# Antibody Fv variants against a Plesiomonas surface-adhesin E family protein

Target, a surface-adhesin E family protein from Plesiomonas: MSVFTLLTLMVSISAQAAEETWKPLGSTADGQVYVDTMTATTDDQGITHAQVRLDYVSPTEIGTLLLVGQQSQVRLDCAQKQSATDRISVTQQDGKRFIMASYEAAPFEQIPAGSANALLMSELCSRAM

Starting Fv, numbered sequentially along each chain (H: marks heavy, L: marks light, and target residues have no prefix): VH: QVQLVQSGAEVKKPGASVKVSCKASGYTSEDTSRNWMRQAPGQGLEWMGWILNVDAYKTYADKFQGRVTFTLDTSISTAYMELSRLRSDDTAVYYCARMDFVRADDSGYWGQGTLVTVSS VL: DVVMTQSPLSLPVTLGQPASISCRSSQSLLNFFGFSQLHWYLQKPGQSPQLLIYLISIRASGVPDRFSGSGSGTDFTLKISRVEAEDVGVYYCMQYNLAFATFGQGTKLEIK

A model of the two together, with the target as the first chain:
């Protein structure tokens, strides 16, 4: 059996699962926000871990990069109303994706009103109670 | 051990160009940036821009737009900064640095600096 | 453009005493991706700058725990709990928003 056959099968399975997990949370000034509810978890310290997707309202230029969206790995401290962003991957206009930032444990920061993380907190902190 | 080793000091006349190299020794990350800074004698640090190893994406500080070019040769782990139409106020130590945010332990490596003196 | 303002610019300290350096930005440092990139560098005499603290509060590898960083929004602080002779040099804060970076003016720490 060829490597191509194996890769094709695995890609098909992954694509179906990914599409079914993204719940829309609403809009910010920057675009449409989604959370992956299937992988969201709360650890023993009461910190909620989630993947957040932001689809930009229009392409965003950073140097020669032209970005249309991002996916972030976020930790929420619901009690303190803070978030930490440990990983960001971005999607270019041509559909290529790459990791823009990855940290072992980014520090918590205050969540601005009207932000994507404010929508995330509203969804996951009331749910986690 | 990981180090950034820069090319040696240069003396240039006004109007010339300079090309500074920055080689990573030890090992490299495919997803790292190379930032360029300079420091005029007795002055603070000034950011010039960056080049991202992934697809060689780059950003130049507005002050240097049109005069600076960053390139990257991944086969020899070497970044280059070329500054054209040199002026006497371009006299500075030029630094390259890895401000790599892909892995937390890759941040903060700076080259030893390259003195560029521009005098008539 | 983001302007970073350090205070004080000159900081003479007695050995073993604490030190505190302020860094203020002209606007919030929360970047497009929802986090702040505020870093501290130390340039010892005759050396290249070296990373001290990244992401406001995370000590770089090999940095002693007498160094700590804190802050949010526009107001950030580097503290040294007990200054040692090896801490002499110029301290710079730097913000980075992926489009550009800005250094503070530097704070020269000296032993008096």
């Amino acid at each position: 059996m060829s490597v191509f056959t194996l890769l094709t099968l695995m890609v098909s399975i992954s694509a179906q699962a990914a599409e079914e997990t993204w719940k829309p949370l609403g809009s910010t000034a920057d675009g449409q926000v989604y959370v992956d509810t299937m992988t969201a978890t709360t650890d023993d310290q009461g910190i909620t871990h989630a993947q957040v997707r932001l689809d930009y309202v229009s392409p965003t230029e950073i140097g020669t990069l032209l970005l249309v969206g991002q996916q972030s790995q976020v930790r929420l401290d619901c009690a303190q109303k803070q978030s930490a962003t440990d990983r960001i991957s971005v999607t270019q206009q041509d559909g290529k994706r790459f990791i823009m930032a990855s940290y072992e444990a980014a520090p918590f920061e205050q969540i601005p009103a009207g932000s994507a993380n404010a929508l995330l907190m509203s969804e996951l902190c009331s749910r986690a109670m | 051990q990981v180090q950034l080793v820069q090319s040696g000091a240069e003396v240039k006349k006004p109007g010339a160009s300079v090309k500074v190299s920055c080689k990573a020794s030890g090992y490299t990350s495919e997803d790292t940036s190379r930032n360029w800074m300079r420091q005029a004698p007795g002055q603070g640090l000034e950011w010039m821009g960056w080049i991202l190893n992934v697809d060689a994406y780059k950003t130049y500080a507005d002050k240097f737009q049109g005069r600076v070019t960053f390139t990257l040769d991944t086969s020899i782990s070497t970044a280059y900064m070329e500054l054209s139409r040199l002026r006497s106020d371009d006299t500075a130590v030029y630094y390259c640095a890895r401000m790599d945010f892909v892995r937390a332990d890759d941040s903060g490596y700076w080259g030893q600096g390259t003195l560029v003196t521009v005098s008539s | 453009d983001v302007v970073m303002t350090q205070s004080p610019l000159s900081l003479p300290v007695t050995l073993g005493q604490p030190a505190s350096i302020s860094c203020r930005s002209s606007q919030s440092l929360l970047n497009f991706f929802g986090f702040s990139q505020l870093h501290w560098y130390l340039q010892k005499p005759g050396q290249s700058p070296q990373l001290l603290i990244y992401l406001i509060s995370i000590r770089a590898s090999g940095v002693p725990d007498r160094f700590s960083g804190s802050g949010s929004g526009t107001d950030f602080t580097l503290k040294i709990s007990r200054v040692e002779a090896e801490d002499v040099g110029v301290y710079y804060c730097m913000q980075y928003n992926l489009a550009f970076a800005t250094f503070g003016q530097g704070t020269k720490l000296e032993i008096k």

All structures and outcomes were predicted by computation, and none was measured in an experiment.

Mutant 1. For H:L52R + L:Q37L, the predicted direction of binding was downward. In the parent (the best design so far), H:Leu52 lay against Phe98 and L:Gln37 hydrogen-bonded to Tyr103. The mutant could not be placed reliably on the target, so its contacts were unknown. A long, charged arginine may have suited the surface at Phe98 poorly, and leucine could not make the glutamine's hydrogen bond, but the two effects were not separated. The starting design remained the parent.

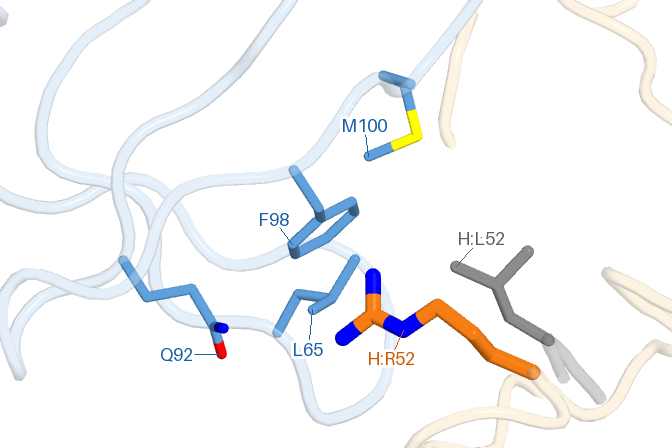
H:L52R overlaid on the parent's pose, with the old side chain in gray, the new one in orange and target residues Leu65, Gln92, Phe98 and Met100 in blue. Only one of the repeated predictions is pictured each time, with dashes for its possible hydrogen bonds; only those that persist from model to model count as bonds in the text.

Mutant 2. L:F35I was flagged as making little difference to predicted affinity. L:Phe35 had touched Thr85, Ile88 and Tyr103, whereas the smaller isoleucine reached only the first two. L:Tyr54 also lost its contact with Tyr103. An aliphatic side chain apparently covered enough of this patch to stand in for the ring. The change was not kept.

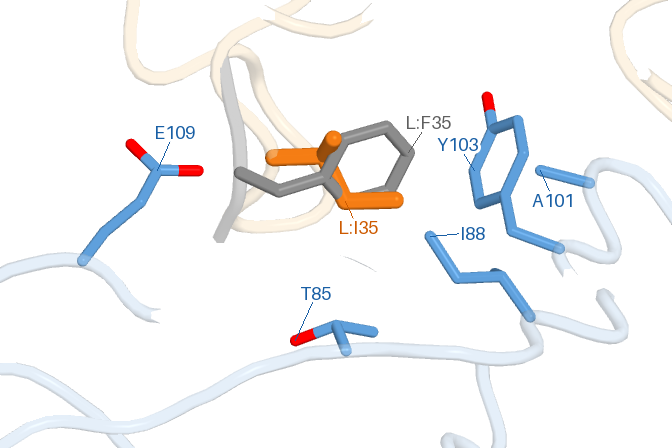
L:F35I with target residues Thr85, Ile88 and Tyr103.

Mutant 3. With L:F33L + L:S57Y in place, predicted binding fell. L:Phe33 had sat among Ile62, Gln70, Ile88, Val90 and Met100, while L:Ser57 only grazed Pro107. No dependable pose emerged for the mutant. Leucine may have filled the phenylalanine's site less well, or the bulky tyrosine may have crowded the target loop at Pro107. Neither change was carried forward.

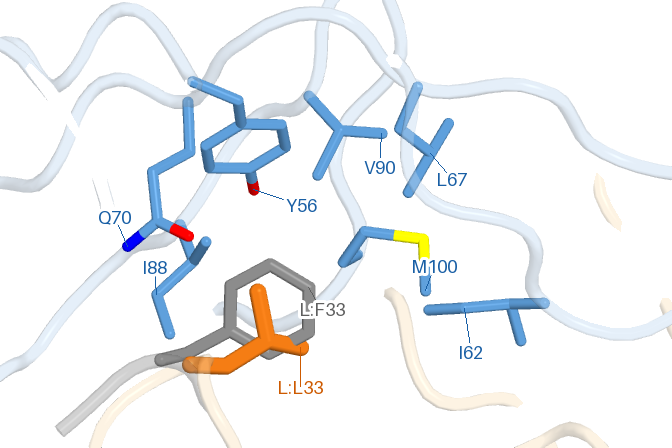
L:F33L among target residues Ile62, Gln70, Ile88, Val90 and Met100.

Mutant 4. After L:L30I, the binder showed rough parity with the parent in computed affinity. L:Leu30 had rested on Pro112, but isoleucine, which branches closer to the backbone, made no consistent target contact. The backbone hydrogen bond from H:Phe101 to Ser102 and the contact between L:Tyr54 and Tyr103 also disappeared. The contacts did not explain why these losses cost so little. The parent was retained.

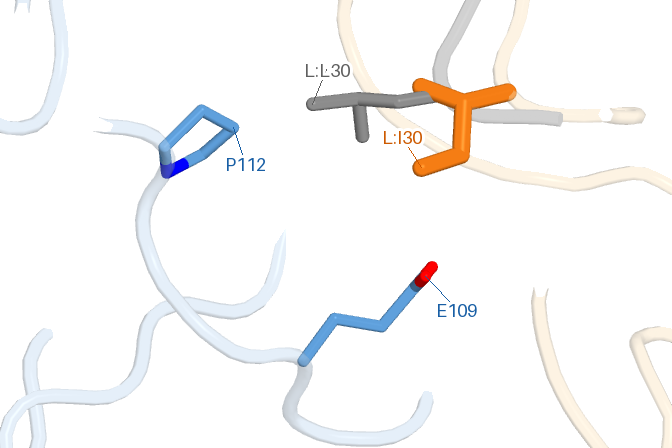
L:L30I beside target residues Glu109 and Pro112.

Mutant 5. When it came to L:G34P + L:S57D, modelled binding got much worse. L:Gly34 had made no consistent target contact, and L:Ser57 had only brushed Pro107, so there was little direct contact to lose. The mutant's placement was too uncertain to interpret. Proline restricts the backbone far more than glycine and may have distorted CDR-L1, although the new charge at L:Asp57 could also have contributed. Both changes were dropped.

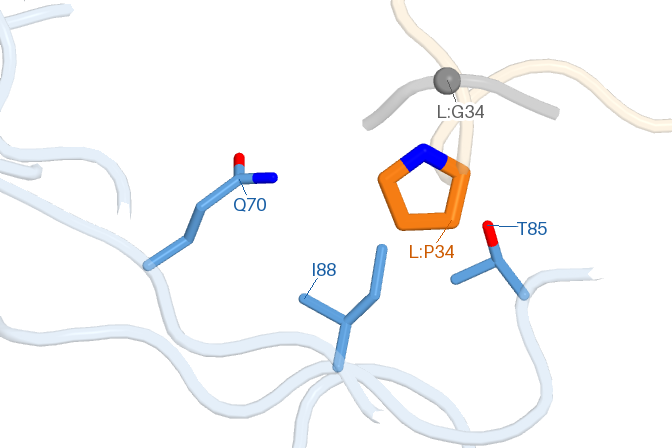
L:G34P overlaid on the parent's pose, near target residues Gln70, Thr85 and Ile88.

Mutant 6. For H:D100N, predicted binding moved upward. H:Asp100, in CDR-H3, had lacked a stable partner on the target. Asparagine hydrogen-bonded to the backbone of Met100, and its own backbone paired with that of Ser102, a role previously held by H:Phe101. A neutral amide can donate a hydrogen bond to a backbone carbonyl where a carboxylate cannot, which plausibly explained the gain. The pose also shifted: H:Trp50 met Met100 and H:Phe101 settled against Ile99 and Ser102, while H:Tyr57 left Thr64 and L:Phe33 left Ile62. This mutant became the parent.

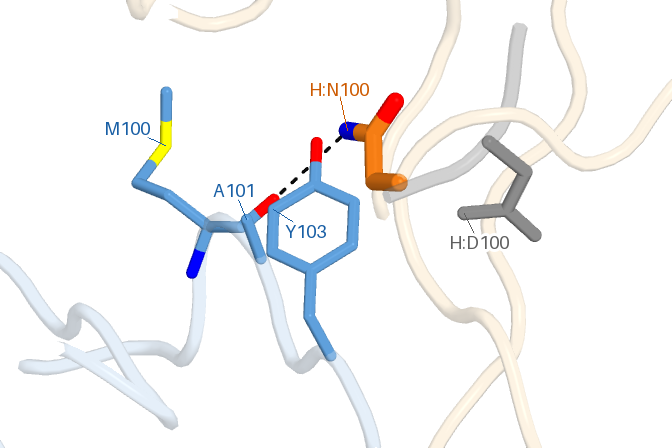
H:D100N with target residues Met100, Ala101 and Tyr103.

Mutant 7. L:Q37I was flagged as roughly neutral for predicted affinity. L:Gln37 had both hydrogen-bonded to Tyr103 and packed against it, and isoleucine kept only the packing. The hydrogen bond therefore seemed dispensable in this parent, perhaps because nonpolar contact with the ring compensated for it. Glutamine was retained.

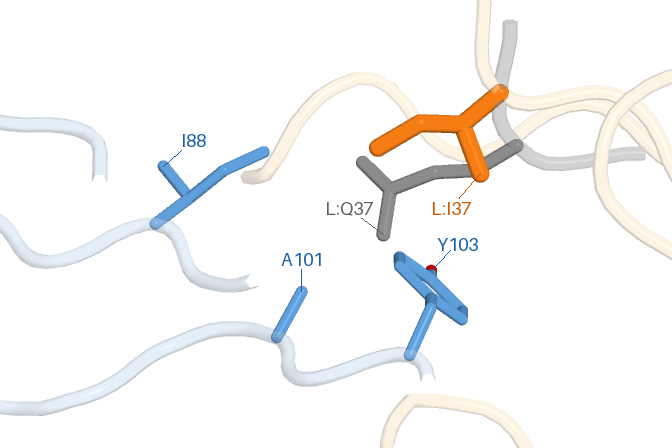
L:Q37I with target residues Ile88, Ala101 and Tyr103.

Mutant 8. With L:L98K + L:A99G in place, computed binding fell sharply. In the parent's CDR-L3, L:Leu98 lay against Met100 and L:Ala99 lightly touched Ile62. The mutant had no trustworthy binding pose. Burying a lysine's charge against methionine would probably be costly, and glycine may have loosened the loop, but neither change was tested alone. The parent stayed as it was.

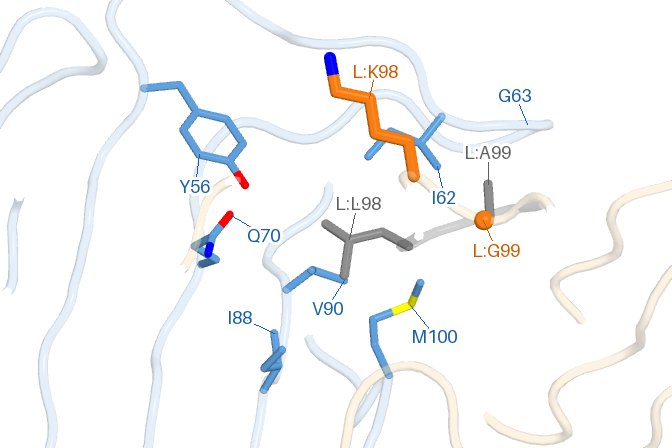
L:L98K + L:A99G overlaid on the parent's pose, near target residues Ile62, Ile88 and Met100.

Mutant 9. After H:L52V + L:L55R, the binder showed a large loss in predicted affinity relative to the parent. H:Leu52 had contacted Phe98, and L:Leu55 had covered Tyr103, Ala106 and Pro107. The new complex could not be modelled with confidence. Valine may have been too short to reach Phe98, and arginine may have brought too much bulk and charge to a largely nonpolar patch. Both leucines were retained.

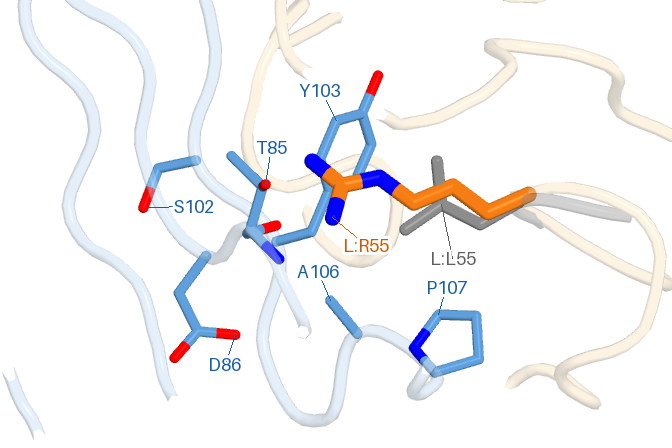
L:L55R overlaid on the parent's pose, near target residues Tyr103, Ala106 and Pro107.

Mutant 10. As for L:F33N + L:G34E, predicted binding got much better. In the parent's shifted pose, L:Phe33 lay against Val52, Gln70, Ser72 and Ala116, with a backbone hydrogen bond to Asn117. Asparagine instead hydrogen-bonded to Gln70 and touched Ile88. L:Gly34 had only skimmed Glu109, Gln110 and Pro112, whereas glutamate lay along Ser115, Ala116 and Asn117. It hydrogen-bonded to the backbones of the last two and to the Asn117 side chain. These two residues began a helix, where free backbone NH groups would be expected to suit a carboxylate. Elsewhere in the loop, L:Leu30 and L:Ser36 gained contacts with Glu109 and L:Phe35 with Tyr103, while L:Phe32 left Asp30, Leu54 and Tyr56. The gain could not be assigned to either change alone, and both passed into the new parent.

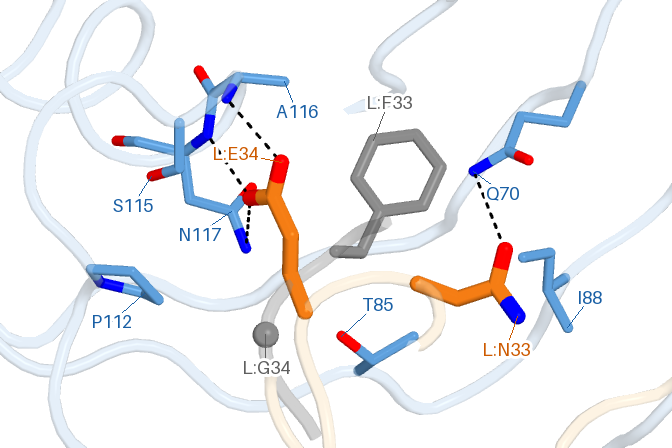
L:F33N + L:G34E with target residues Gln70, Ile88, Ser115, Ala116 and Asn117.

Mutant 11. For L:F35I + L:Q37D, the predicted direction of binding was steeply downward. Isoleucine again kept Thr85 and Ile88 but lost Tyr103, while aspartate preserved the glutamine's hydrogen bond and packing with Tyr103. L:Leu30 and L:Ser36 lost contacts with Glu109, L:Leu98 lost Ile88, and L:Phe32 gained Tyr56 and Gln70. Because L:F35I had been tolerated in mutant 2, a partly buried charge at L:Asp37 was a plausible cause. That test used a different parent, however, so the isoleucine or the combination could also have been responsible. The pair was discarded.

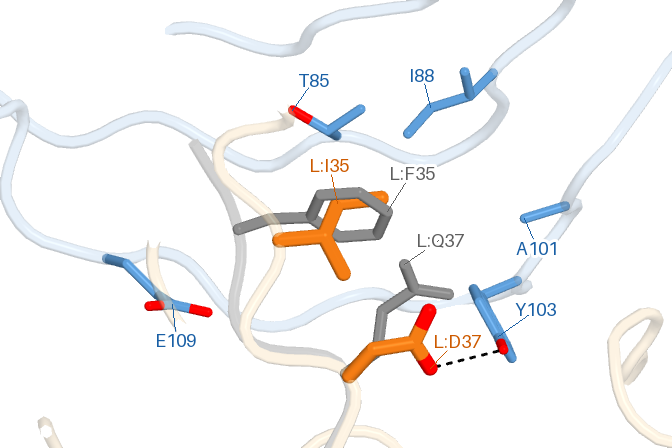
L:F35I + L:Q37D with target residues Thr85, Ile88, Tyr103 and Glu109.

Mutant 12. H:F101N was flagged as leaving computed affinity about the same. H:Phe101 had stretched along Ile99, Met100, Ala101 and Ser102, whereas asparagine scarcely reached Ser102. H:Asn53 also lost Phe98, and H:Val102 lost its backbone hydrogen bonds with Ser102 and Glu104. The contacts did not account for the level result, which suggested that the ring contributed less than its footprint implied. The parent was unchanged.

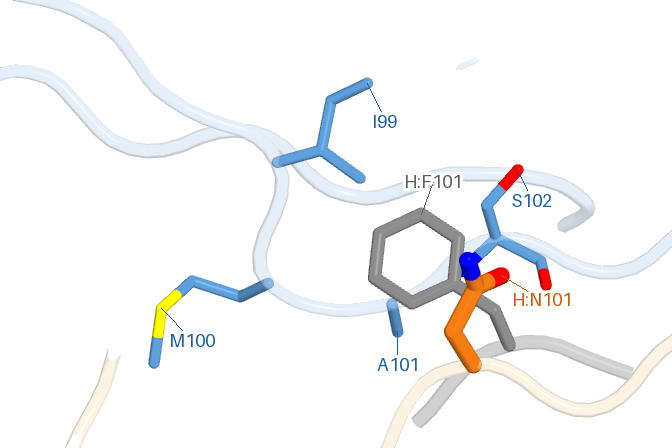
H:F101N beside target residues Ile99, Met100, Ala101 and Ser102.

Mutant 13. With H:K58L + L:F35L in place, predicted binding stayed about level. H:Lys58 had hydrogen-bonded to Thr64 through its backbone, and leucine kept those bonds along with the packing there. L:Leu35 preserved the phenylalanine's contacts with Thr85, Ile88 and Tyr103. Both replacements thus appeared to do the same work as the originals. Elsewhere, H:Glu30 gained a hydrogen bond to Ser102 and H:Thr32 engaged Ile99, while H:Asn53 lost Phe98, H:Thr59 lost Gly63 and H:Phe101 lost Ile99. Neither change was kept.

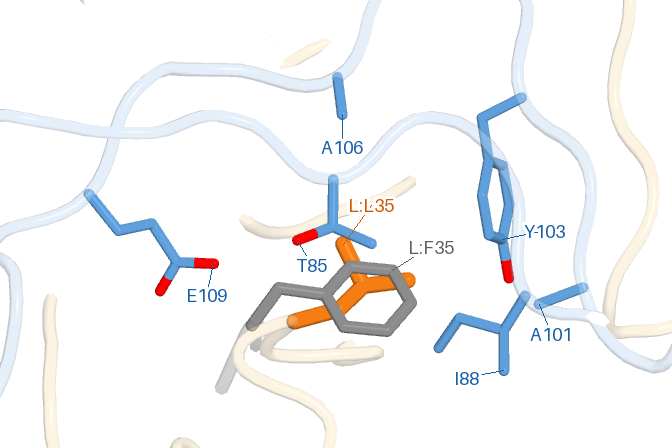
L:F35L with target residues Thr85, Ile88 and Tyr103.

Mutant 14. After H:F101N + L:I58T, the binder showed a gain in predicted affinity over the parent. H:Asn101 again gave up the ring's packing and only grazed Ser102. L:Ile58 had rested on Pro107, whereas threonine, which carries a hydroxyl, hydrogen-bonded to the backbone of Ala105. Since H:F101N alone had been neutral in this same parent, the gain probably came from L:I58T, by itself or in combination. H:Glu30 engaged Ser102 and H:Thr32 engaged Ile99, while H:Asn53 left Phe98 and H:Thr59 left Gly63, but similar shifts had accompanied no gain in mutant 13. Both changes were kept.

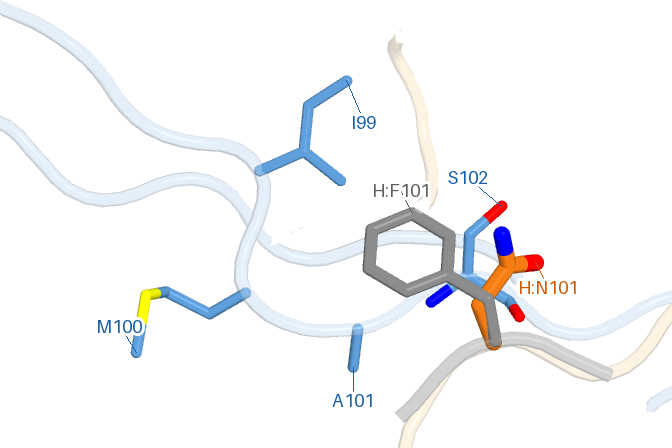
H:F101N with the target strand from Ile99 to Ser102.

Mutant 14 was the best design overall and was predicted to bind far better than the start, with a confidently modelled interface. It carried H:D100N + H:F101N + L:F33N + L:G34E + L:I58T.

Final sequence: VH: QVQLVQSGAEVKKPGASVKVSCKASGYTSEDTSRNWMRQAPGQGLEWMGWILNVDAYKTYADKFQGRVTFTLDTSISTAYMELSRLRSDDTAVYYCARMNNVRADDSGYWGQGTLVTVSS VL: DVVMTQSPLSLPVTLGQPASISCRSSQSLLNFNEFSQLHWYLQKPGQSPQLLIYLISTRASGVPDRFSGSGSGTDFTLKISRVEAEDVGVYYCMQYNLAFATFGQGTKLEIK

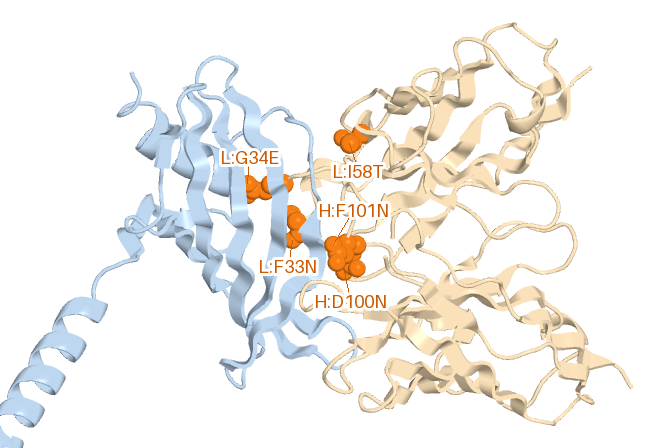
The final complex, with the target in pale blue, the binder in pale orange and side chains that differ from the start as orange spheres.

Overall, the predictions favored a binder that followed the target from Phe98 to Glu104, hydrogen-bonding to its backbone and covering its nonpolar side chains. H:Thr32, H:Asn100 and H:Val102 supplied backbone contacts, with an amide preferred to an acid at H:100. H:Trp50, H:Leu52, H:Tyr57 and L:Leu98 covered the patch around Phe98 and Met100, while L:Phe35, L:Gln37, L:Tyr54 and L:Leu55 surrounded Tyr103. Beyond this core, the predictions favored polar side chains: asparagine at L:33 together with glutamate at L:34, facing the helix at Ala116 and Asn117, and probably threonine at L:58, near Ala105.

Aromatic rings appeared optional at H:101 and L:35, and isoleucine was tolerated at L:37. The predictions disfavored mutants with a positive charge in place of H:Leu52, L:Leu55 or L:Leu98, aspartate at L:37, proline at L:34, or tyrosine or aspartate at L:57. Each of these was tested only alongside another change, so the case for avoiding any one of them remained an inference.